Mutating a minibinder against the UPF0102 protein AVL61_04140

The target is the UPF0102 protein AVL61_04140 from Micrococcaceae.

Target sequence: MGARPGSRRGPSGRRRPVSEELGARGERLAAAHLEARGYRVLARNWRALPSRDGLRGEADLVAEHDGRVVVVEVKTRSSLRYGHPLESITRQKIVRLHRLAAAWARAHGRDPRVIRVDAVAITFAHDGVPEIEVLRQIQ

Starting binder sequence: PPPEPTREERRLARLYIRARAAGLPPRVYRQLFRRWLRARRRNGNAGVATYDFSEEEEGDEEILEELLQ

Computed backbone of the complex, before any changes:
């Protein structure tokens, strides 16, 4: 059994919610899943900085696919009973992810107009088999 | 192996993401989301799926406009 979420009293594991551990597991699964499907992962947890890149934020994965720089947002849930992972993808997040992709491209000598934003939704069901949904080009 | 998403599933997922990106009211994107989940259940989709949102279909914008009223 994995650790129980929200059991805490505010953040648990002493101040780390179970969702952080689940998120890291989800990001690793997403990267492996995408690499098996023709993506080439270029960076993980890339952080843009205001002074360097003109914006603040973090990209879960940066990859190359179909000749484009792709920022991939990974969303993970342990159950659909608390909503589908995609429900947390807001307008503001999509706009920011697109800007992060352009910033990464500029910083690495790539054309900032040749970019894409994808999302991967992972639901870890209690039967141990994750559900994985790849959403290509949400922006 | 899980079945491929149907045309209806792909359309509803695409419209949901577009409605969220456009900042449309919750009543619009929640309705699209509920329809998407129902379509997934009808198809038996319980595994791995890929949705490609580069596609456009005739009538997509009209559906969003009708939901806005």

All structures and binding outcomes described here are computed, and none has been measured.

Step 1. The binder takes arginine in place of Ile17 on its first helix and tyrosine in place of Phe33 on its second. It ranks worse than the starting design, which remains the baseline. Ile17 rests against the target's Leu135 and Ile138, and Phe33 against the target's His84 and Glu87. The variant cannot be placed reliably, so its contacts are unknown. A charge on a hydrophobic patch is a plausible cost, though the added hydroxyl could also matter.

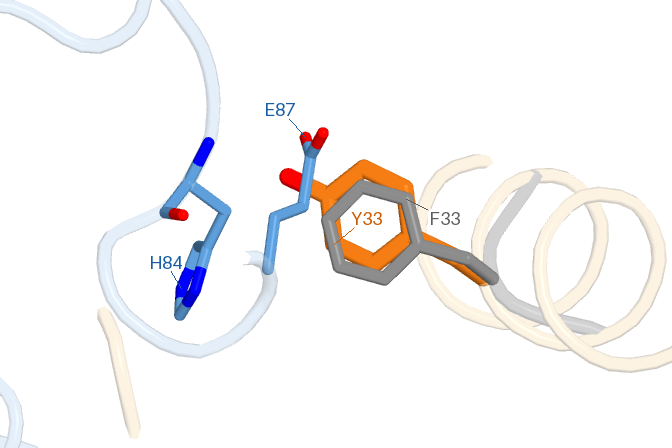
Tyrosine (orange) in place of Phe33 (gray) near target His84 and Glu87 (blue), with the variant overlaid on the baseline pose. Here and below, any dashes link polar atoms that lie close in one sampled model; the discussion ignores those that don't recur across predictions.

Step 2. Glycine goes in place of both Ala22, on the first helix, and Thr50, on the binder's strand. The pair is predicted to impair binding. Ala22 only grazes target Arg91, whereas Thr50 lies against target Val134 and Arg136. No dependable bound arrangement emerges. Glycine removes the side chain and loosens the backbone, so it may destabilize either the helix or the strand.

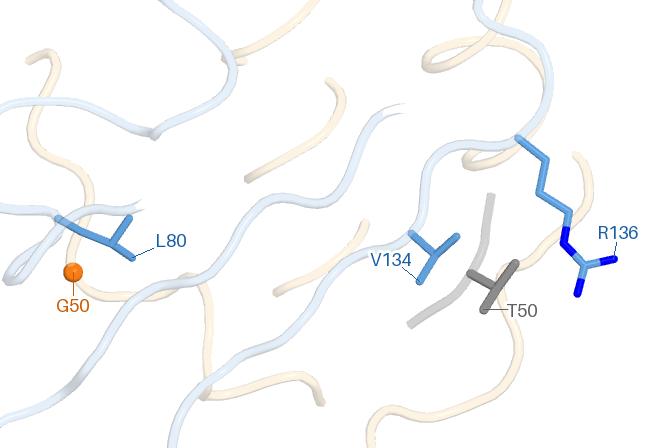
Glycine in place of Thr50, overlaid on the baseline pose, with target Leu80, Val134 and Arg136.

Step 3. With lysine in place of Arg20 on the first helix and histidine in place of Phe53 just past the strand, the design ranks worse. Arg20 hydrogen-bonds to the backbone of target Glu87 and Ile89, while Phe53 covers target Leu135 and Ile138. The variant's position is uncertain. Histidine may be too polar for those aliphatic side chains, but this step cannot separate the two mutations.

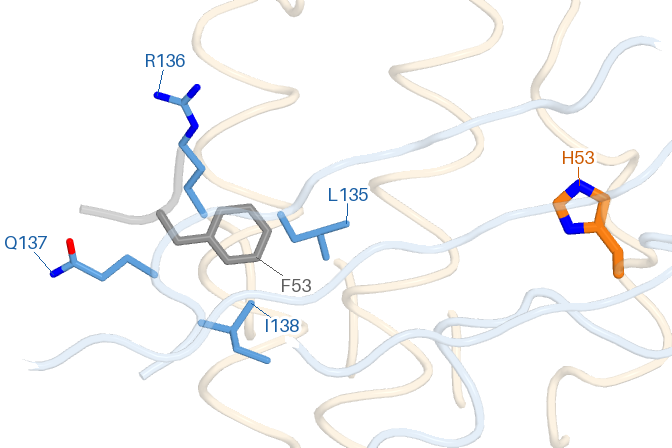
Histidine in place of Phe53, overlaid on the baseline pose, with target Leu135 through Ile138.

Step 4. Leucine in place of Ala13, on the first helix, is predicted to improve binding greatly, and this design becomes the baseline. Alanine makes no lasting contact with the target, while leucine reaches target Leu86 and Leu135. The larger hydrophobic side chain probably fills a gap between them and shields nonpolar surface from water. As the only mutation, it earns the credit for the gain.

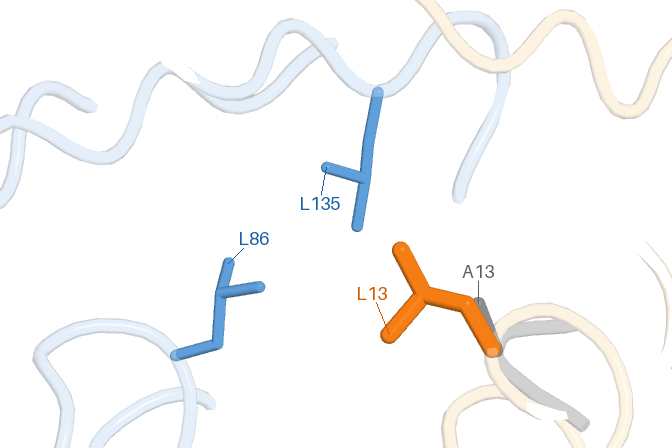
Leucine in place of Ala13, with target Leu86 and Leu135.

Step 5. The mutations are isoleucine in place of Arg40 on the second helix and arginine in place of Asp52 on the strand. The result is expected to be a far weaker binder. In the baseline, Arg40 forms a salt bridge with target Glu133, and Asp52 touches target Arg136. The variant has no trustworthy placement, but charge suggests two explanations: isoleucine cannot keep the bridge, and the new arginine may repel the target's.

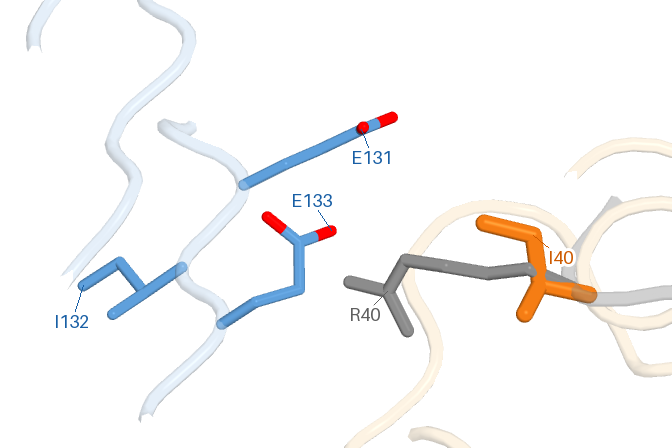
Isoleucine in place of Arg40, overlaid on the baseline pose, with target Glu131, Ile132 and Glu133.

Step 6. Lysine in place of Arg20 now comes with methionine in place of Arg41 on the second helix. Predicted binding is about unchanged, so the baseline stays. Lysine keeps arginine's hydrogen bond to the backbone of target Glu87 and adds one to target Ile89. Methionine gives up only a glancing contact with target Leu80, and binder Phe53 picks up target Gln137. Lysine's apparent tolerance here points toward histidine as the problem in step 3, although the baseline differs.

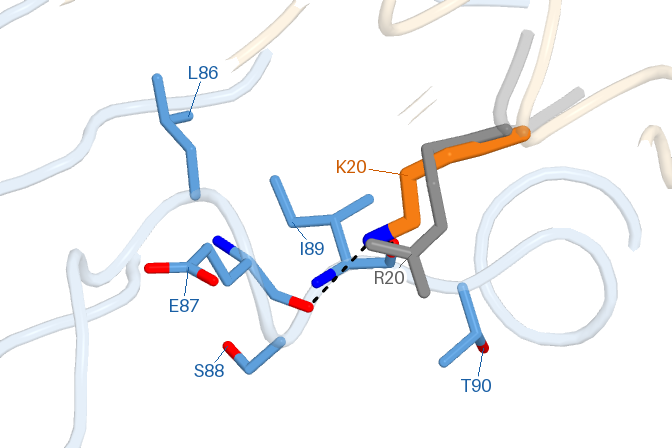
Lysine in place of Arg20, with target Leu86 through Thr90.

Step 7. Glutamate in place of Ala22, together with leucine in place of Arg40, ranks far worse. The model cannot settle on how this variant sits. Ala22 has little contact with target Arg91 to lose, whereas leucine cannot reproduce Arg40's salt bridge to target Glu133. With step 5, this suggests that the bridge matters, though Arg40 is not changed alone in either case.

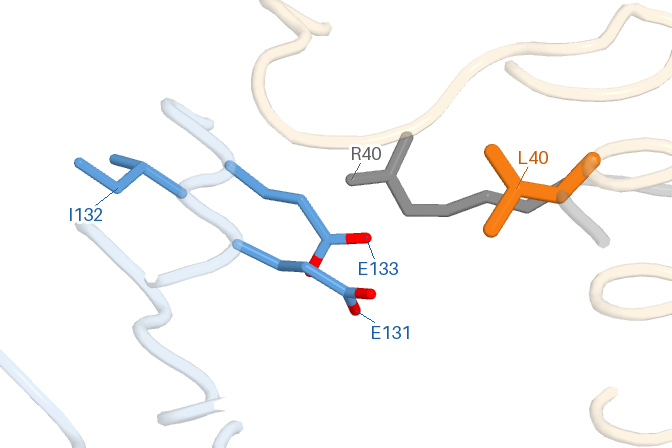
Leucine in place of Arg40, with target Glu131, Ile132 and Glu133.

Step 8. The strand receives glutamate in place of Asp52, a mutation predicted to impair binding severely. Aspartate lies against target Arg136; glutamate, longer by one methylene group, keeps that contact and adds a salt bridge to the same residue. The contacts do not explain the loss. An attractive new interaction in a model does not guarantee a better design.

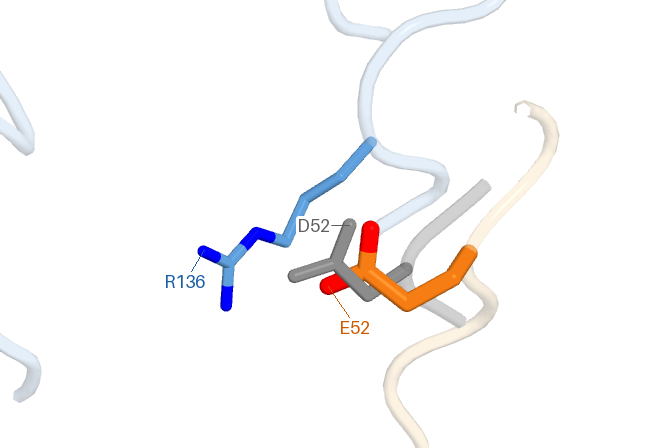
Glutamate in place of Asp52, with target Arg136.

Step 9. A design with phenylalanine in place of Arg20 and methionine in place of Arg41 is expected to be a weaker binder. The ring leans on target Glu87 and Ser88 but cannot donate arginine's hydrogen bond to the target backbone. Met41 again makes no steady contact. Since this variant differs from that of step 6 only at binder position 20, phenylalanine is a poorer choice there than lysine.

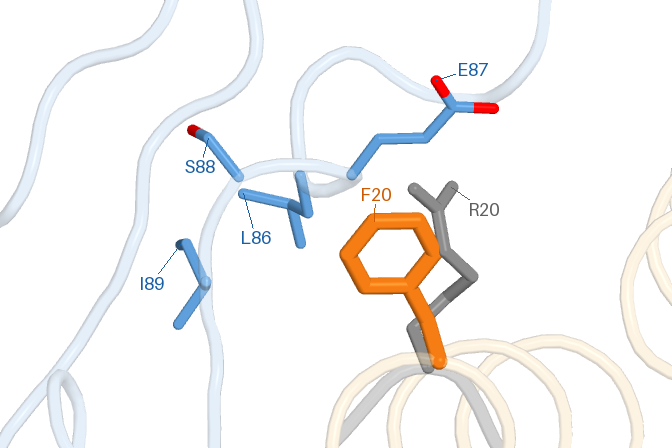
Phenylalanine in place of Arg20, with the old binder overlaid on the new pose beside target Leu86 through Ile89.

Step 10. The first helix takes phenylalanine in place of Tyr16 and isoleucine in place of Arg20. The design ranks about level with the baseline and is not carried forward. Hydrogen bonds to the backbone of target Leu86 and Glu87 disappear. Instead, Phe16 meets target His84 and Glu87, and Ile20 also touches that glutamate. Elsewhere, binder Ile17 reaches target Leu86, while binder Tyr29 touches target Glu87 and binder Arg30 forms a salt bridge with it. These gains may offset the losses. Position 20 can evidently do without its hydrogen bond here, so ring bulk may contribute to the outcome of step 9.

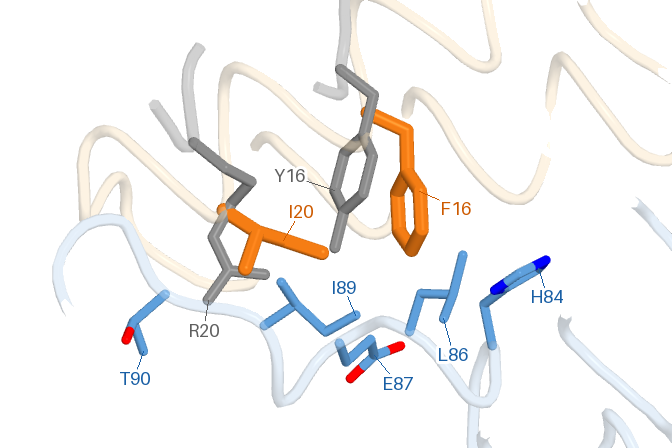
Isoleucine in place of Arg20 and phenylalanine in place of Tyr16, with target His84, Leu86, Glu87, Ile89 and Thr90.

Step 11. On the second helix, tyrosine in place of Phe33 and serine in place of Trp36 are predicted to impair binding sharply. Both original rings cover target His84 and Leu86, with Phe33 also reaching target Glu87 and Trp36 target Glu133. The modelled complex is too uncertain to show new contacts. Serine probably leaves a hollow where tryptophan lies, but tyrosine, also present in step 1, may share the blame.

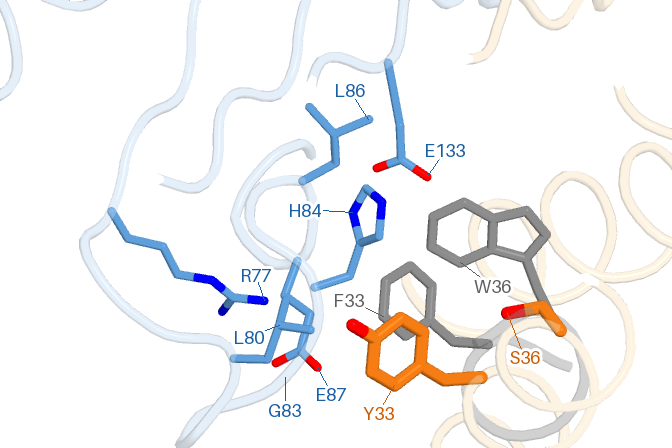
Tyrosine in place of Phe33 and serine in place of Trp36, with target residues including His84, Leu86, Glu87 and Glu133.

Step 12. With histidine in place of Ser54, in the loop after the strand, the design ranks far worse. Serine just brushes target Arg136 and Gln137. Histidine makes fuller contact with that glutamine, but binder Asp52 loses its contact with target Arg136. The larger side chain may shift the end of the strand, though these modest changes hardly account for so large a drop.

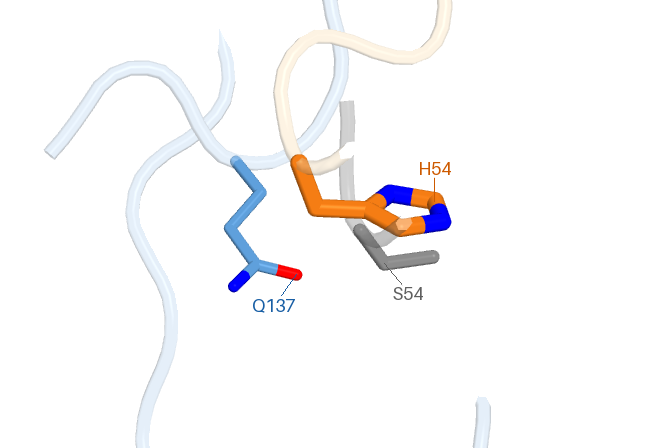
Histidine in place of Ser54, with target Gln137.

Step 13. Valine in place of Ala21, on the first helix, is paired with alanine in place of Phe53. A weaker binder is expected. Valine turns a faint contact with target Arg91 into firmer ones with target Arg91 and Ile94. Ala53 keeps the backbone hydrogen bond to target Arg136 and touches target Ile138, but leaves target Leu135. Binder Ile17, Tyr29 and Arg30 gain the same contacts as in step 10, while binder Asp52 parts from target Arg136. Losing the large hydrophobic side chain at position 53 may outweigh the gains.

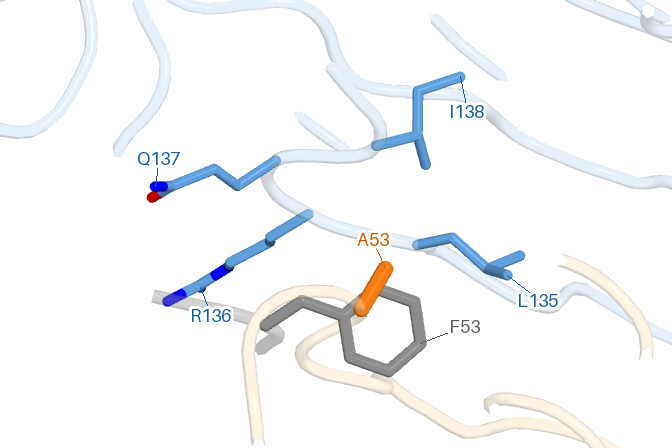
Alanine in place of Phe53, with target Leu135 through Ile138.

Step 14. Phenylalanine in place of Tyr16 and methionine in place of Phe33 are predicted to improve binding, and both join the baseline. Phe16 exchanges a hydrogen bond to the backbone of target Leu86 for close contact with target Leu86 and Glu87. Met33 stays against target His84 and Glu87 but no longer reaches target Leu86. Binder Arg20 gains contact with target Thr90 and a backbone hydrogen bond with target Arg91. Flexible methionine may let the helices settle more snugly, though neither mutation is tested alone.

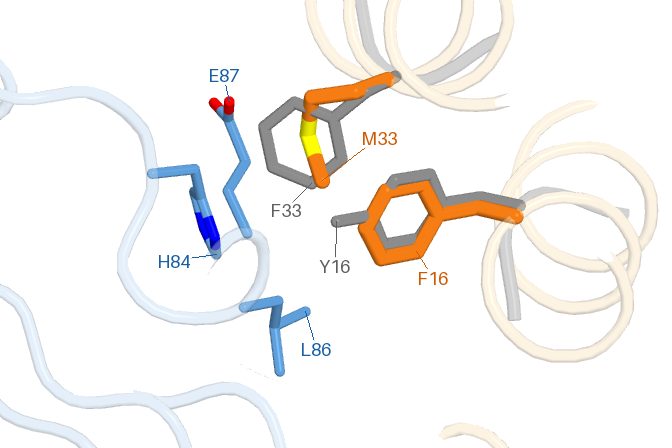
Methionine in place of Phe33 and phenylalanine in place of Tyr16, with target His84, Leu86 and Glu87.

Step 15. The binder takes tryptophan in place of Tyr29, on the second helix, and methionine in place of Phe53. It ranks better and becomes the baseline. Tyr29 has no consistent partner, whereas tryptophan reaches target Glu87. Met53 keeps the backbone hydrogen bond to target Arg136 and spreads its contacts from target Leu135 alone to the whole stretch through Ile138. Binder Ser54 now rests on target Gln137, although Arg20 loses its bond to target Arg91 and Asp52 its contact with target Arg136. Broader coverage by either new side chain could explain the gain.

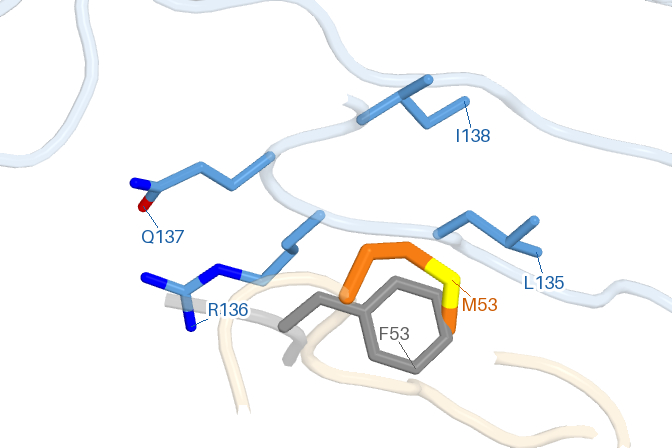
Methionine in place of Phe53, with target Leu135 through Ile138.

Step 16. Serine in place of Thr50 and glutamine in place of Ser54 give what is expected to be a much weaker binder. In the baseline, Thr50 sits against target Val134 and Arg136, and Ser54 against target Gln137; the variant finds no reliable position. Serine lacks the branching that suits threonine to a strand, and glutamine adds bulk to the loop. Either could hurt, in keeping with steps 2 and 12.

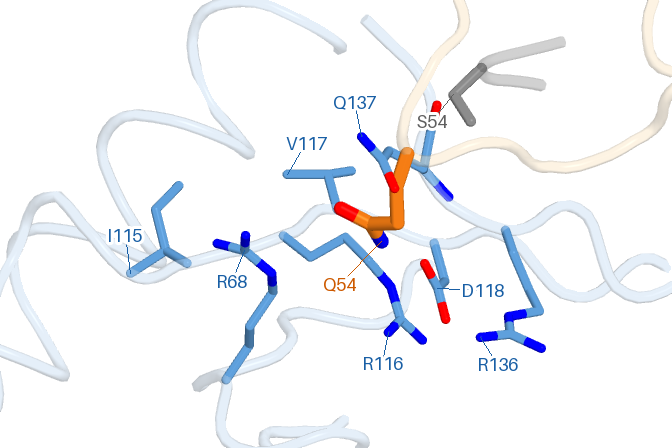
Glutamine in place of Ser54, overlaid on the baseline pose, with target residues including Arg136 and Gln137.

The best design overall comes from step 15 and carries Leu13, Phe16, Trp29, Met33 and Met53. It ranks far better than the start, and its interface is predicted with confidence.

Final binder sequence: PPPEPTREERRLLRLFIRARAAGLPPRVWRQLMRRWLRARRRNGNAGVATYDMSEEEEGDEEILEELLQ

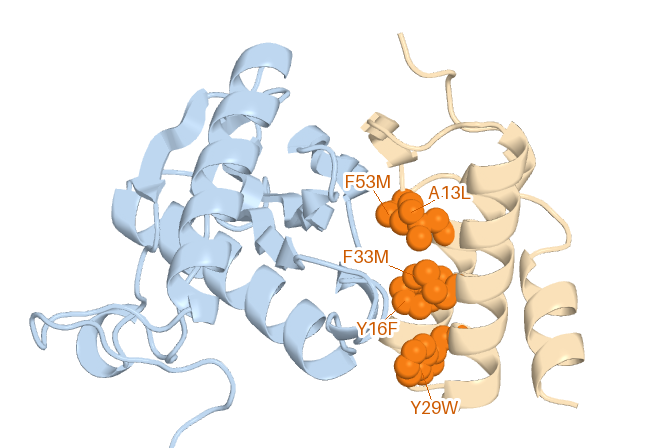
The final complex, with the target pale blue, the binder pale orange and the side chains that differ from the start as orange spheres.

The predictions favor a binder that pairs a strand with the target's and covers the neighboring surface with two helices. Binder Gly47, Ala49, Tyr51 and Met53 supply backbone hydrogen bonds along target Ile132, Val134 and Arg136. The clearest gain comes from leucine at binder position 13, spanning target Leu86 and Leu135.

Evidence from paired mutations also favors nonpolar side chains at binder positions 16, 17, 33 and 53, with methionine suiting the last two. It supports tryptophan at 29 and 36, threonine at 50, and arginine at 40 facing target Glu131 and Glu133. At binder position 20, arginine or lysine can hydrogen-bond to the target's backbone, and isoleucine is tolerated alongside Phe16.

The predictions argue most directly against glutamate at binder position 52, histidine at 54 and phenylalanine at 20. Less directly, they discourage a charge at 17, tyrosine at 33, loss of the positive charge at 40, smaller residues at 36 or 50, and a small or polar residue at 53.